The binder covers a largely helical face of a DUF503 domain-containing protein from Calditrichota. This surface mixes basic and hydrophobic side chains, with loops at its margins. The binder is a 120-residue nanobody. Nothing here is measured: the structures are computed, and so is every binding outcome drawn from them.

Target sequence, possibly one domain of the protein: MIVGILELELYLSGSDSLKYKRMILRSLRDRLRKKLNVSVAETALQEKWQRARLGIAVVSNRRAHADEVLQKAFALVDSVNEAEIIDHGFEYK

Starting nanobody: QVQLQESGGGLVQAGGSLRLSCAASGSDFDVDIMGWYRQAPGKQRELVAAIDDEGDTDYANSVKGRFTISRDNAANTVYLQMNSLKPEDTAVYYCNVLAYLRSLTFKTYWGQGTQVTVSS

This is the structural model for those sequences.
Amino acid sequence: MIVGILELELYLSGSDSLKYKRMILRSLRDRLRKKLNVSVAETALQEKWQRARLGIAVVSNRRAHADEVLQKAFALVDSVNEAEIIDHGFEYK
Amino acid sequence: QVQLQESGGGLVQAGGSLRLSCAASGSDFDVDIMGWYRQAPGKQRELVAAIDDEGDTDYANSVKGRFTISRDNAANTVYLQMNSLKPEDTAVYYCNVLAYLRSLTFKTYWGQGTQVTVSS
């Protein structure tokens, strides 16, 4: 069993409130879950208006499959102009 | 893929009201967030109001209590009711849409802008 983990730190340069940040993050979270069947959570920086840290996880029998899913998750998050990825890390357990 | 059509701007006296509309049309997309931004001459574009597909809203502090955002999900149309207008509300107002596309990507679309002028 492989657990793939992707952690992302986001900068939301246009955000002026926690409510706006949460709108962006909810849209991302819902699309990640529905399309890629991954687990998603905001893991830190919940009080910051313009920063967020997301954790994304997938369970697989094969590392190559877990990596493919997490690369698609990275690309989906990267497509949001309002949320810039400023740090990331992949981990497999 | 997504086209935005804005209407409702114009000239109004201070204390007056205007209602802006913006309709998103096209194929193969969902609209997750709709909003209004404004840009006055010599200033940066700023968020005025946003609404998501569940109806949650956010407002700039300068417009709270005076402006109301709403959306019609069936028509993919967002509205901005602007009451108690002040000269400092004078700006070009832009509709903005965060769309989720069939290609599994997000894309932001902007309207062409509509002028709102508030005179004393």

Residues are numbered sequentially along each chain, without an antibody numbering scheme. At the start, the binder's CDR1 meets target Met23, Ile24, Ser27 and Arg31. CDR2 and nearby framework residues lie along target Ser17, Lys19, Tyr20, Met23 and Arg26, while CDR3 spans the surface from Ser27 to Lys35 and from Leu76 to Glu82. Each round applies its swaps to the reference, the best design so far.

## Round 1: position 53

Predicted binding by the aspartate 53 to tryptophan variant trails that of the reference by a wide margin. Binder Asp53, in CDR2, makes no stable contact with the target, yet the variant cannot be placed on the target reliably. No lost contact explains this, although a bulky ring may disturb the loop. The swap is discarded.

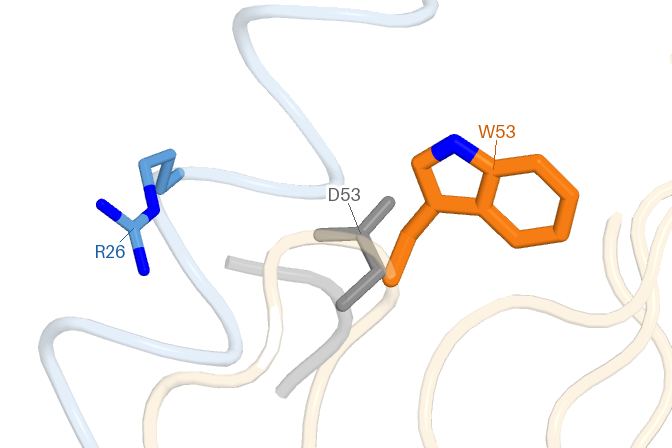
Aspartate 53 to tryptophan near target Arg26, with the old side chain in gray, the new one in orange and the target in blue. In every panel, a dashed line is a polar contact in that particular model; the discussion ignores those that don't recur across predictions.

## Round 2: position 53

The aspartate 53 to proline variant is set against the reference, and its computed binding is inferior. Neither residue holds a lasting target contact, but binder Asp32 stops resting against target Ser27. With two dissimilar replacements both unfavorable, Asp53 may help shape the binder's loops, and it stays.

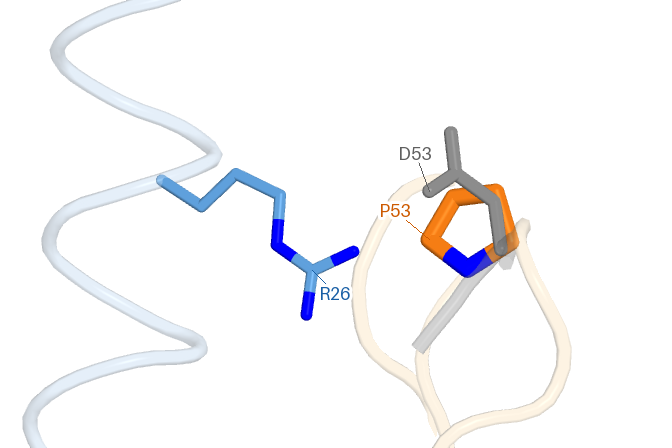
Aspartate 53 to proline, with target Arg26.

## Round 3: position 52

If aspartate 52 is swapped to tyrosine, binding is expected to fall sharply. Binder Asp52, in CDR2, lies against target Met23 and forms a salt bridge with Arg26. The variant yields no dependable model of the complex. Tyrosine removes the charge and adds bulk, either of which could be responsible, and Asp52 is retained.

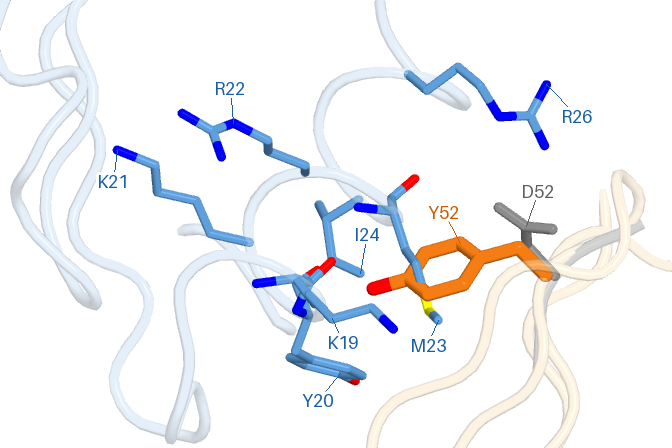
Aspartate 52 to tyrosine, overlaid on the earlier design's pose, with target residues including Lys19, Tyr20, Met23 and Arg26.

## Round 4: position 106

Swapping phenylalanine 106 to tyrosine leaves predicted affinity about unchanged. Binder Phe106, in CDR3, nestles among target Ser27, Leu28, Arg31, Leu76 and Val80, with a backbone hydrogen bond to Ser79. Tyrosine keeps much of this and adds hydrogen bonds to Ser27 and to the backbone of Ser27 and Leu28. These may only repay the cost of taking a hydroxyl out of water. Phe106 remains.

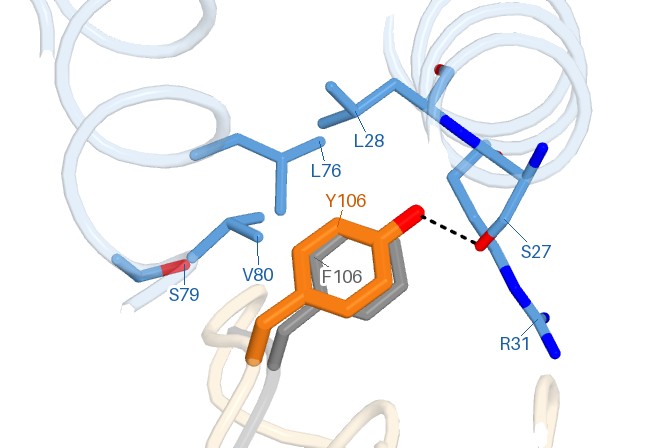
Phenylalanine 106 to tyrosine among target Ser27, Leu28, Arg31, Leu76, Ser79 and Val80.

## Round 5: position 100

Modelled binding by the tyrosine 100 to valine variant falls far short of the reference. Binder Tyr100, in CDR3, leans on target Arg31, Lys35 and Leu76, whereas the variant finds no convincing placement. A short, branched side chain probably cannot span the surface that the ring covers. The swap is dropped.

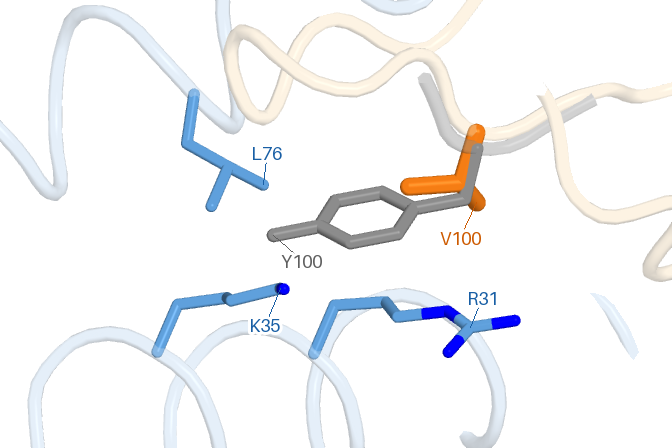
Tyrosine 100 to valine beside target Arg31, Lys35 and Leu76.

## Round 6: position 54

Set against the reference, the glutamate 54 to arginine variant is superior in predicted binding. Binder Glu54, in CDR2, forms a salt bridge with target Arg26 but also sits close to the negatively charged target Asp30. Arginine lies against Arg26 despite their shared positive charge. Relief of the repulsion from Asp30 may outweigh the lost bridge. This variant becomes the reference.

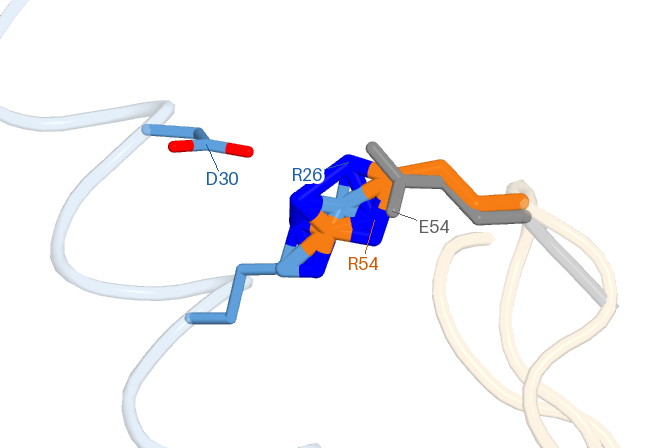
Glutamate 54 to arginine, with target Arg26 and Asp30.

## Round 7: position 54

If arginine 54 is swapped to leucine, computed binding stays flat. Leucine also rests on target Arg26, without the like-charge pairing. Since a neutral side chain serves as well, the earlier gain probably owes more to removing glutamate than to adding positive charge. Arg54 is kept.

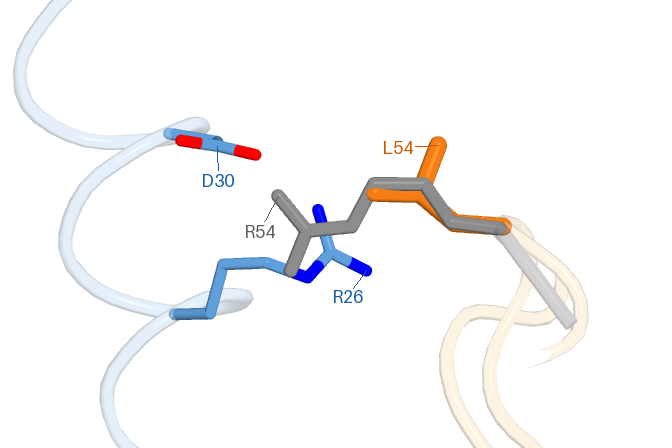
Arginine 54 to leucine, with target Arg26 and Asp30.

## Round 8: position 106

Swapping phenylalanine 106 to leucine greatly lowers predicted affinity. The binder's ring contacts target Ser27, Leu28, Arg31, Leu76, Ser79 and Val80, and with leucine the binding geometry becomes uncertain. Tyrosine is tolerated here, so the site appears to need a broad, flat ring rather than hydrophobicity alone. The reference stands.

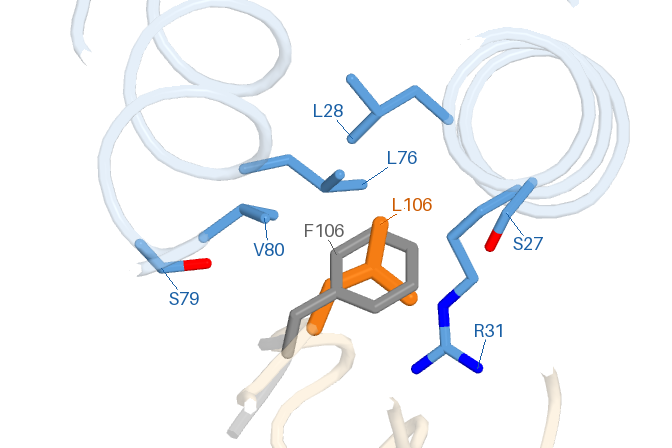
Phenylalanine 106 to leucine among target Ser27, Leu28, Arg31, Leu76, Ser79 and Val80.

## Round 9: position 98

Predicted binding by the leucine 98 to isoleucine variant surpasses that of the reference. Binder Leu98, in CDR3, only grazes target Ile24, Ser27 and Glu82, whereas isoleucine settles against Glu82. The two are isomers, so shape is the likely cause: branching nearer the backbone may improve the fit or steady the loop. Ile98 is carried forward.

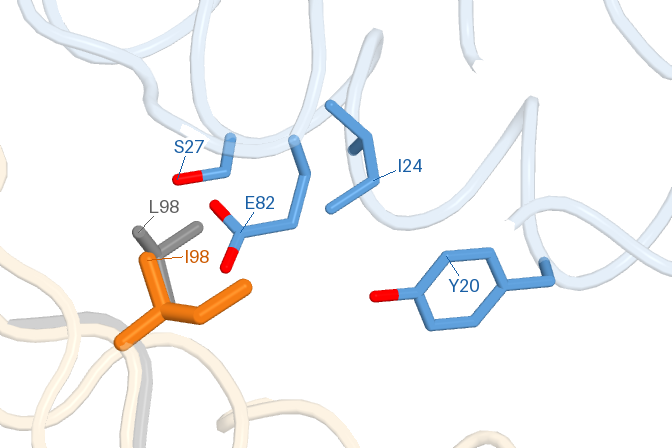
Leucine 98 to isoleucine, with target Tyr20, Ile24, Ser27 and Glu82.

## Round 10: position 58

The aspartate 58 to asparagine variant is compared with the reference, and their modelled binding is essentially indistinguishable. Binder Asp58, in CDR2, hydrogen bonds to target Ser17 and touches Lys19, but lies near the like-charged Asp16. Asparagine hydrogen bonds to both Asp16 and Ser17 and trades Lys19 for Tyr20. Losing a negative charge near Lys19 may offset the relief at Asp16. Asp58 stays.

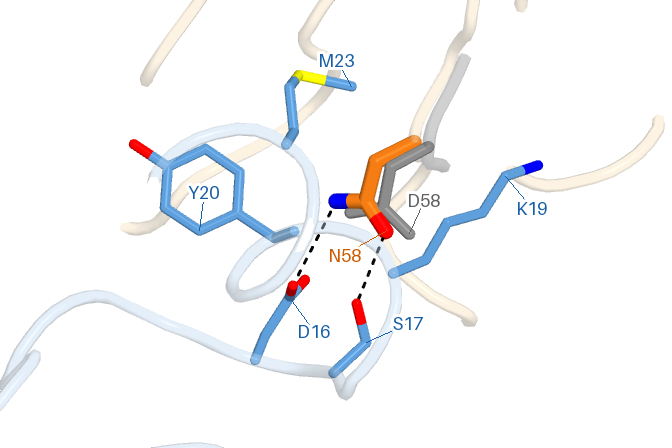
Aspartate 58 to asparagine, with target Asp16, Ser17, Lys19, Tyr20 and Met23.

## Round 11: positions 100 and 106

If tyrosine 100 to arginine and phenylalanine 106 to valine are applied together, binding is expected to drop steeply. Both binder rings contact target Arg31 and Leu76, and Phe106 also reaches Leu28 and Val80. Without them, no reliable arrangement emerges. Arginine brings positive charge to a basic patch and valine is much smaller than phenylalanine, but their effects cannot be separated. Neither is kept.

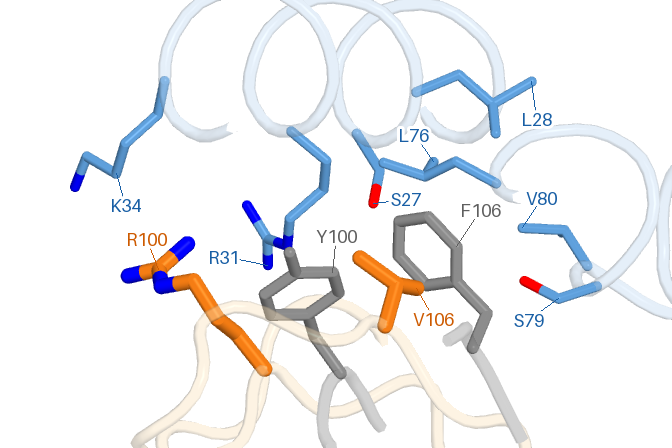
Tyrosine 100 to arginine and phenylalanine 106 to valine, with target residues including Leu28, Arg31, Leu76 and Val80.

## Round 12: position 105

Swapping threonine 105 to glutamine keeps computed affinity roughly level. Binder Thr105, in CDR3, sits against target Ser79, while glutamine merely brushes Leu76 and Ser79. Loosening this contact has little effect, which suggests that the side chain contributes little. Thr105 remains.

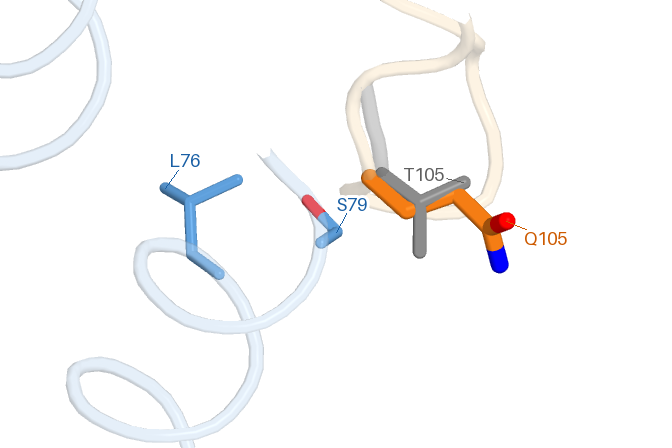
Threonine 105 to glutamine near target Leu76 and Ser79.

## Round 13: positions 56 and 100

With aspartate 56 to methionine and tyrosine 100 to phenylalanine combined, predicted binding exceeds that of the reference. Binder Asp56, in CDR2, hardly reaches target Met23, but methionine lies against it, and binder Ala50 now does too. Phe100 keeps the contacts with target Arg31 and Leu76 and meets Lys35, as tyrosine does in the starting design. Added hydrophobic contact is a plausible cause, though neither swap can be credited alone. Both enter the reference.

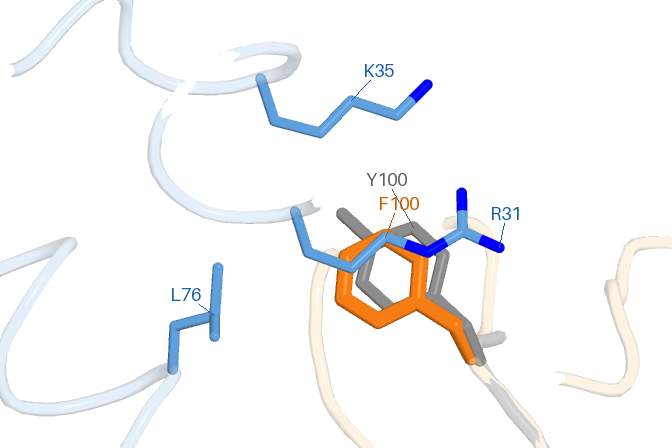
Tyrosine 100 to phenylalanine beside target Arg31, Lys35 and Leu76.

## Round 14: position 98

Set against the reference, the isoleucine 98 to threonine variant is far inferior in computed binding. Threonine replaces the close fit against target Glu82 with a hydrogen bond, and binder Tyr37 regains one to target Tyr20. However, binder Asp32 loses its packing with target Ser27, as does Ala50 with Met23. Threonine shares isoleucine's branching, so nonpolar bulk seems to matter as well. Ile98 is retained.

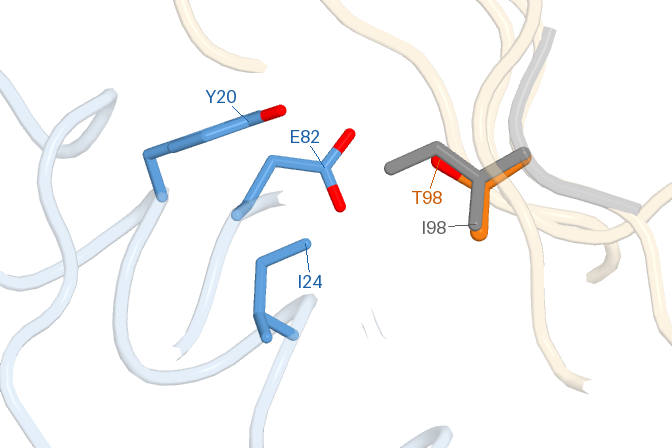
Isoleucine 98 to threonine, with target Tyr20, Ile24 and Glu82.

## Round 15: position 100

If phenylalanine 100 is swapped to leucine, modelled binding goes down markedly. Leucine still meets target Arg31 and Lys35 but no longer reaches Leu76. Binder Phe106 also gains contact with target Ser79 and loses it with Ser27. The ring at position 100 appears to bridge the basic residues and Leu76, and may help seat Phe106. The swap is discarded.

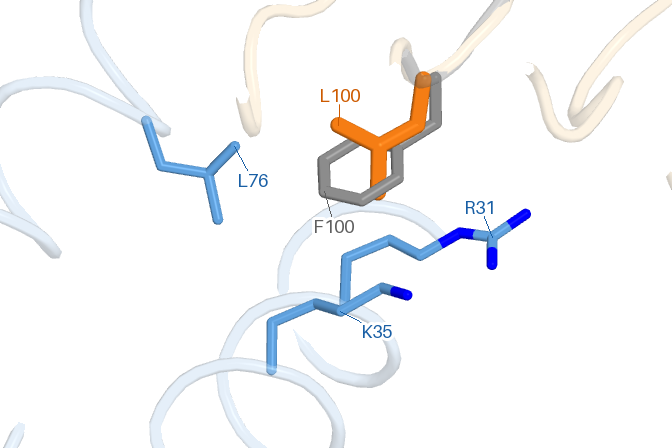
Phenylalanine 100 to leucine beside target Arg31, Lys35 and Leu76.

## Round 16: position 100

Swapping phenylalanine 100 to glycine lowers predicted affinity substantially. Glycine loses target Lys35 and Leu76 and only skims Arg31. Binder Asp30 exchanges its packing against Arg31 for a backbone hydrogen bond, Tyr37 hydrogen bonds to target Tyr20, and Ala50 leaves Met23. The added hydrogen bonds apparently cannot replace the ring, and Phe100 stays.

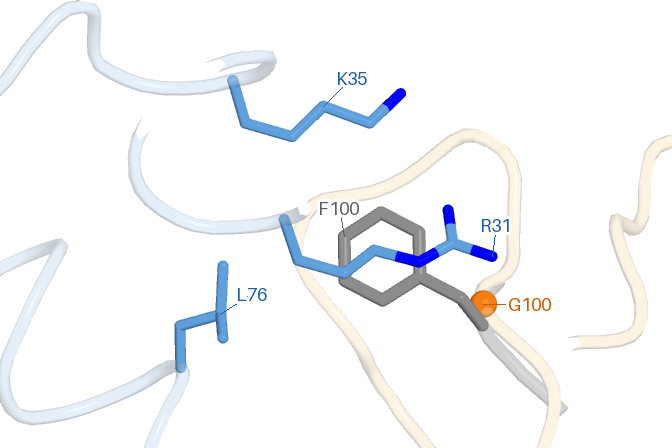
Phenylalanine 100 to glycine beside target Arg31, Lys35 and Leu76.

## Round 17: position 105

Computed binding by the threonine 105 to serine variant resembles that of the reference. Without threonine's methyl group, the contact with target Ser79 becomes marginal. As with glutamine, this seems to matter little, and Thr105 is kept.

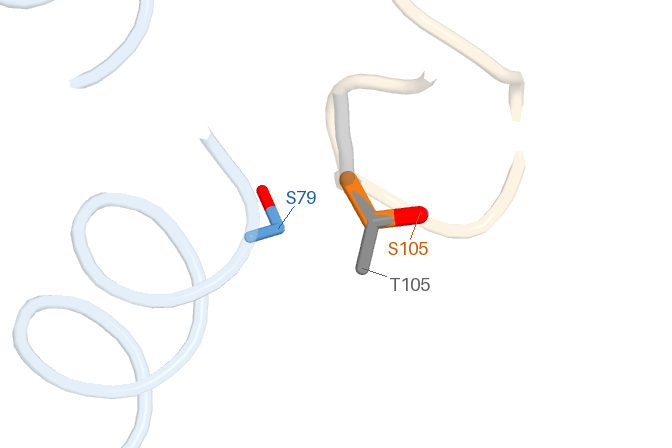
Threonine 105 to serine near target Ser79.

## The resulting design

The best design is the reference from round 13, which carries glutamate 54 to arginine, aspartate 56 to methionine, leucine 98 to isoleucine and tyrosine 100 to phenylalanine. It is predicted to bind far better than the starting nanobody, and its interface is modelled with confidence. In this model, binder Arg54 also forms a salt bridge with target Asp30.

Final nanobody: QVQLQESGGGLVQAGGSLRLSCAASGSDFDVDIMGWYRQAPGKQRELVAAIDDRGMTDYANSVKGRFTISRDNAANTVYLQMNSLKPEDTAVYYCNVIAFLRSLTFKTYWGQGTQVTVSS

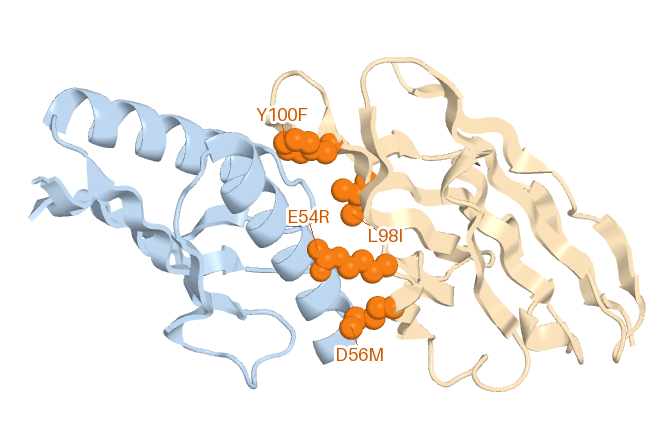
The final complex, with the target in pale blue, the binder in pale orange and the side chains that differ from the start as orange spheres.

## What the target wants from a binder

The predictions favor aromatic rings at binder positions 100 and 106. Phenylalanine or tyrosine at 100 spans target Arg31, Lys35 and Leu76, and either ring at 106 fits among Leu28, Arg31, Leu76 and Val80. At 98, beside target Glu82, isoleucine is preferred to both leucine and threonine.

In CDR2, they favor keeping Asp52 paired with target Arg26, keeping Asp53 despite its lack of stable contacts, and placing arginine or leucine at 54. Binder Met56 against target Met23 is supported only in combination with Phe100. Binder Asp30 and Asp32 form salt bridges with target Arg31 in both the starting and final models, but their importance is untested. Position 58 accepts aspartate or asparagine, and position 105 accepts threonine, serine or glutamine.

The predictions disfavor smaller, nonaromatic residues at 100 and 106, tyrosine at 52, tryptophan or proline at 53, and glutamate at 54, close to target Asp30. They also advise against giving up a close nonpolar fit to gain a hydrogen bond.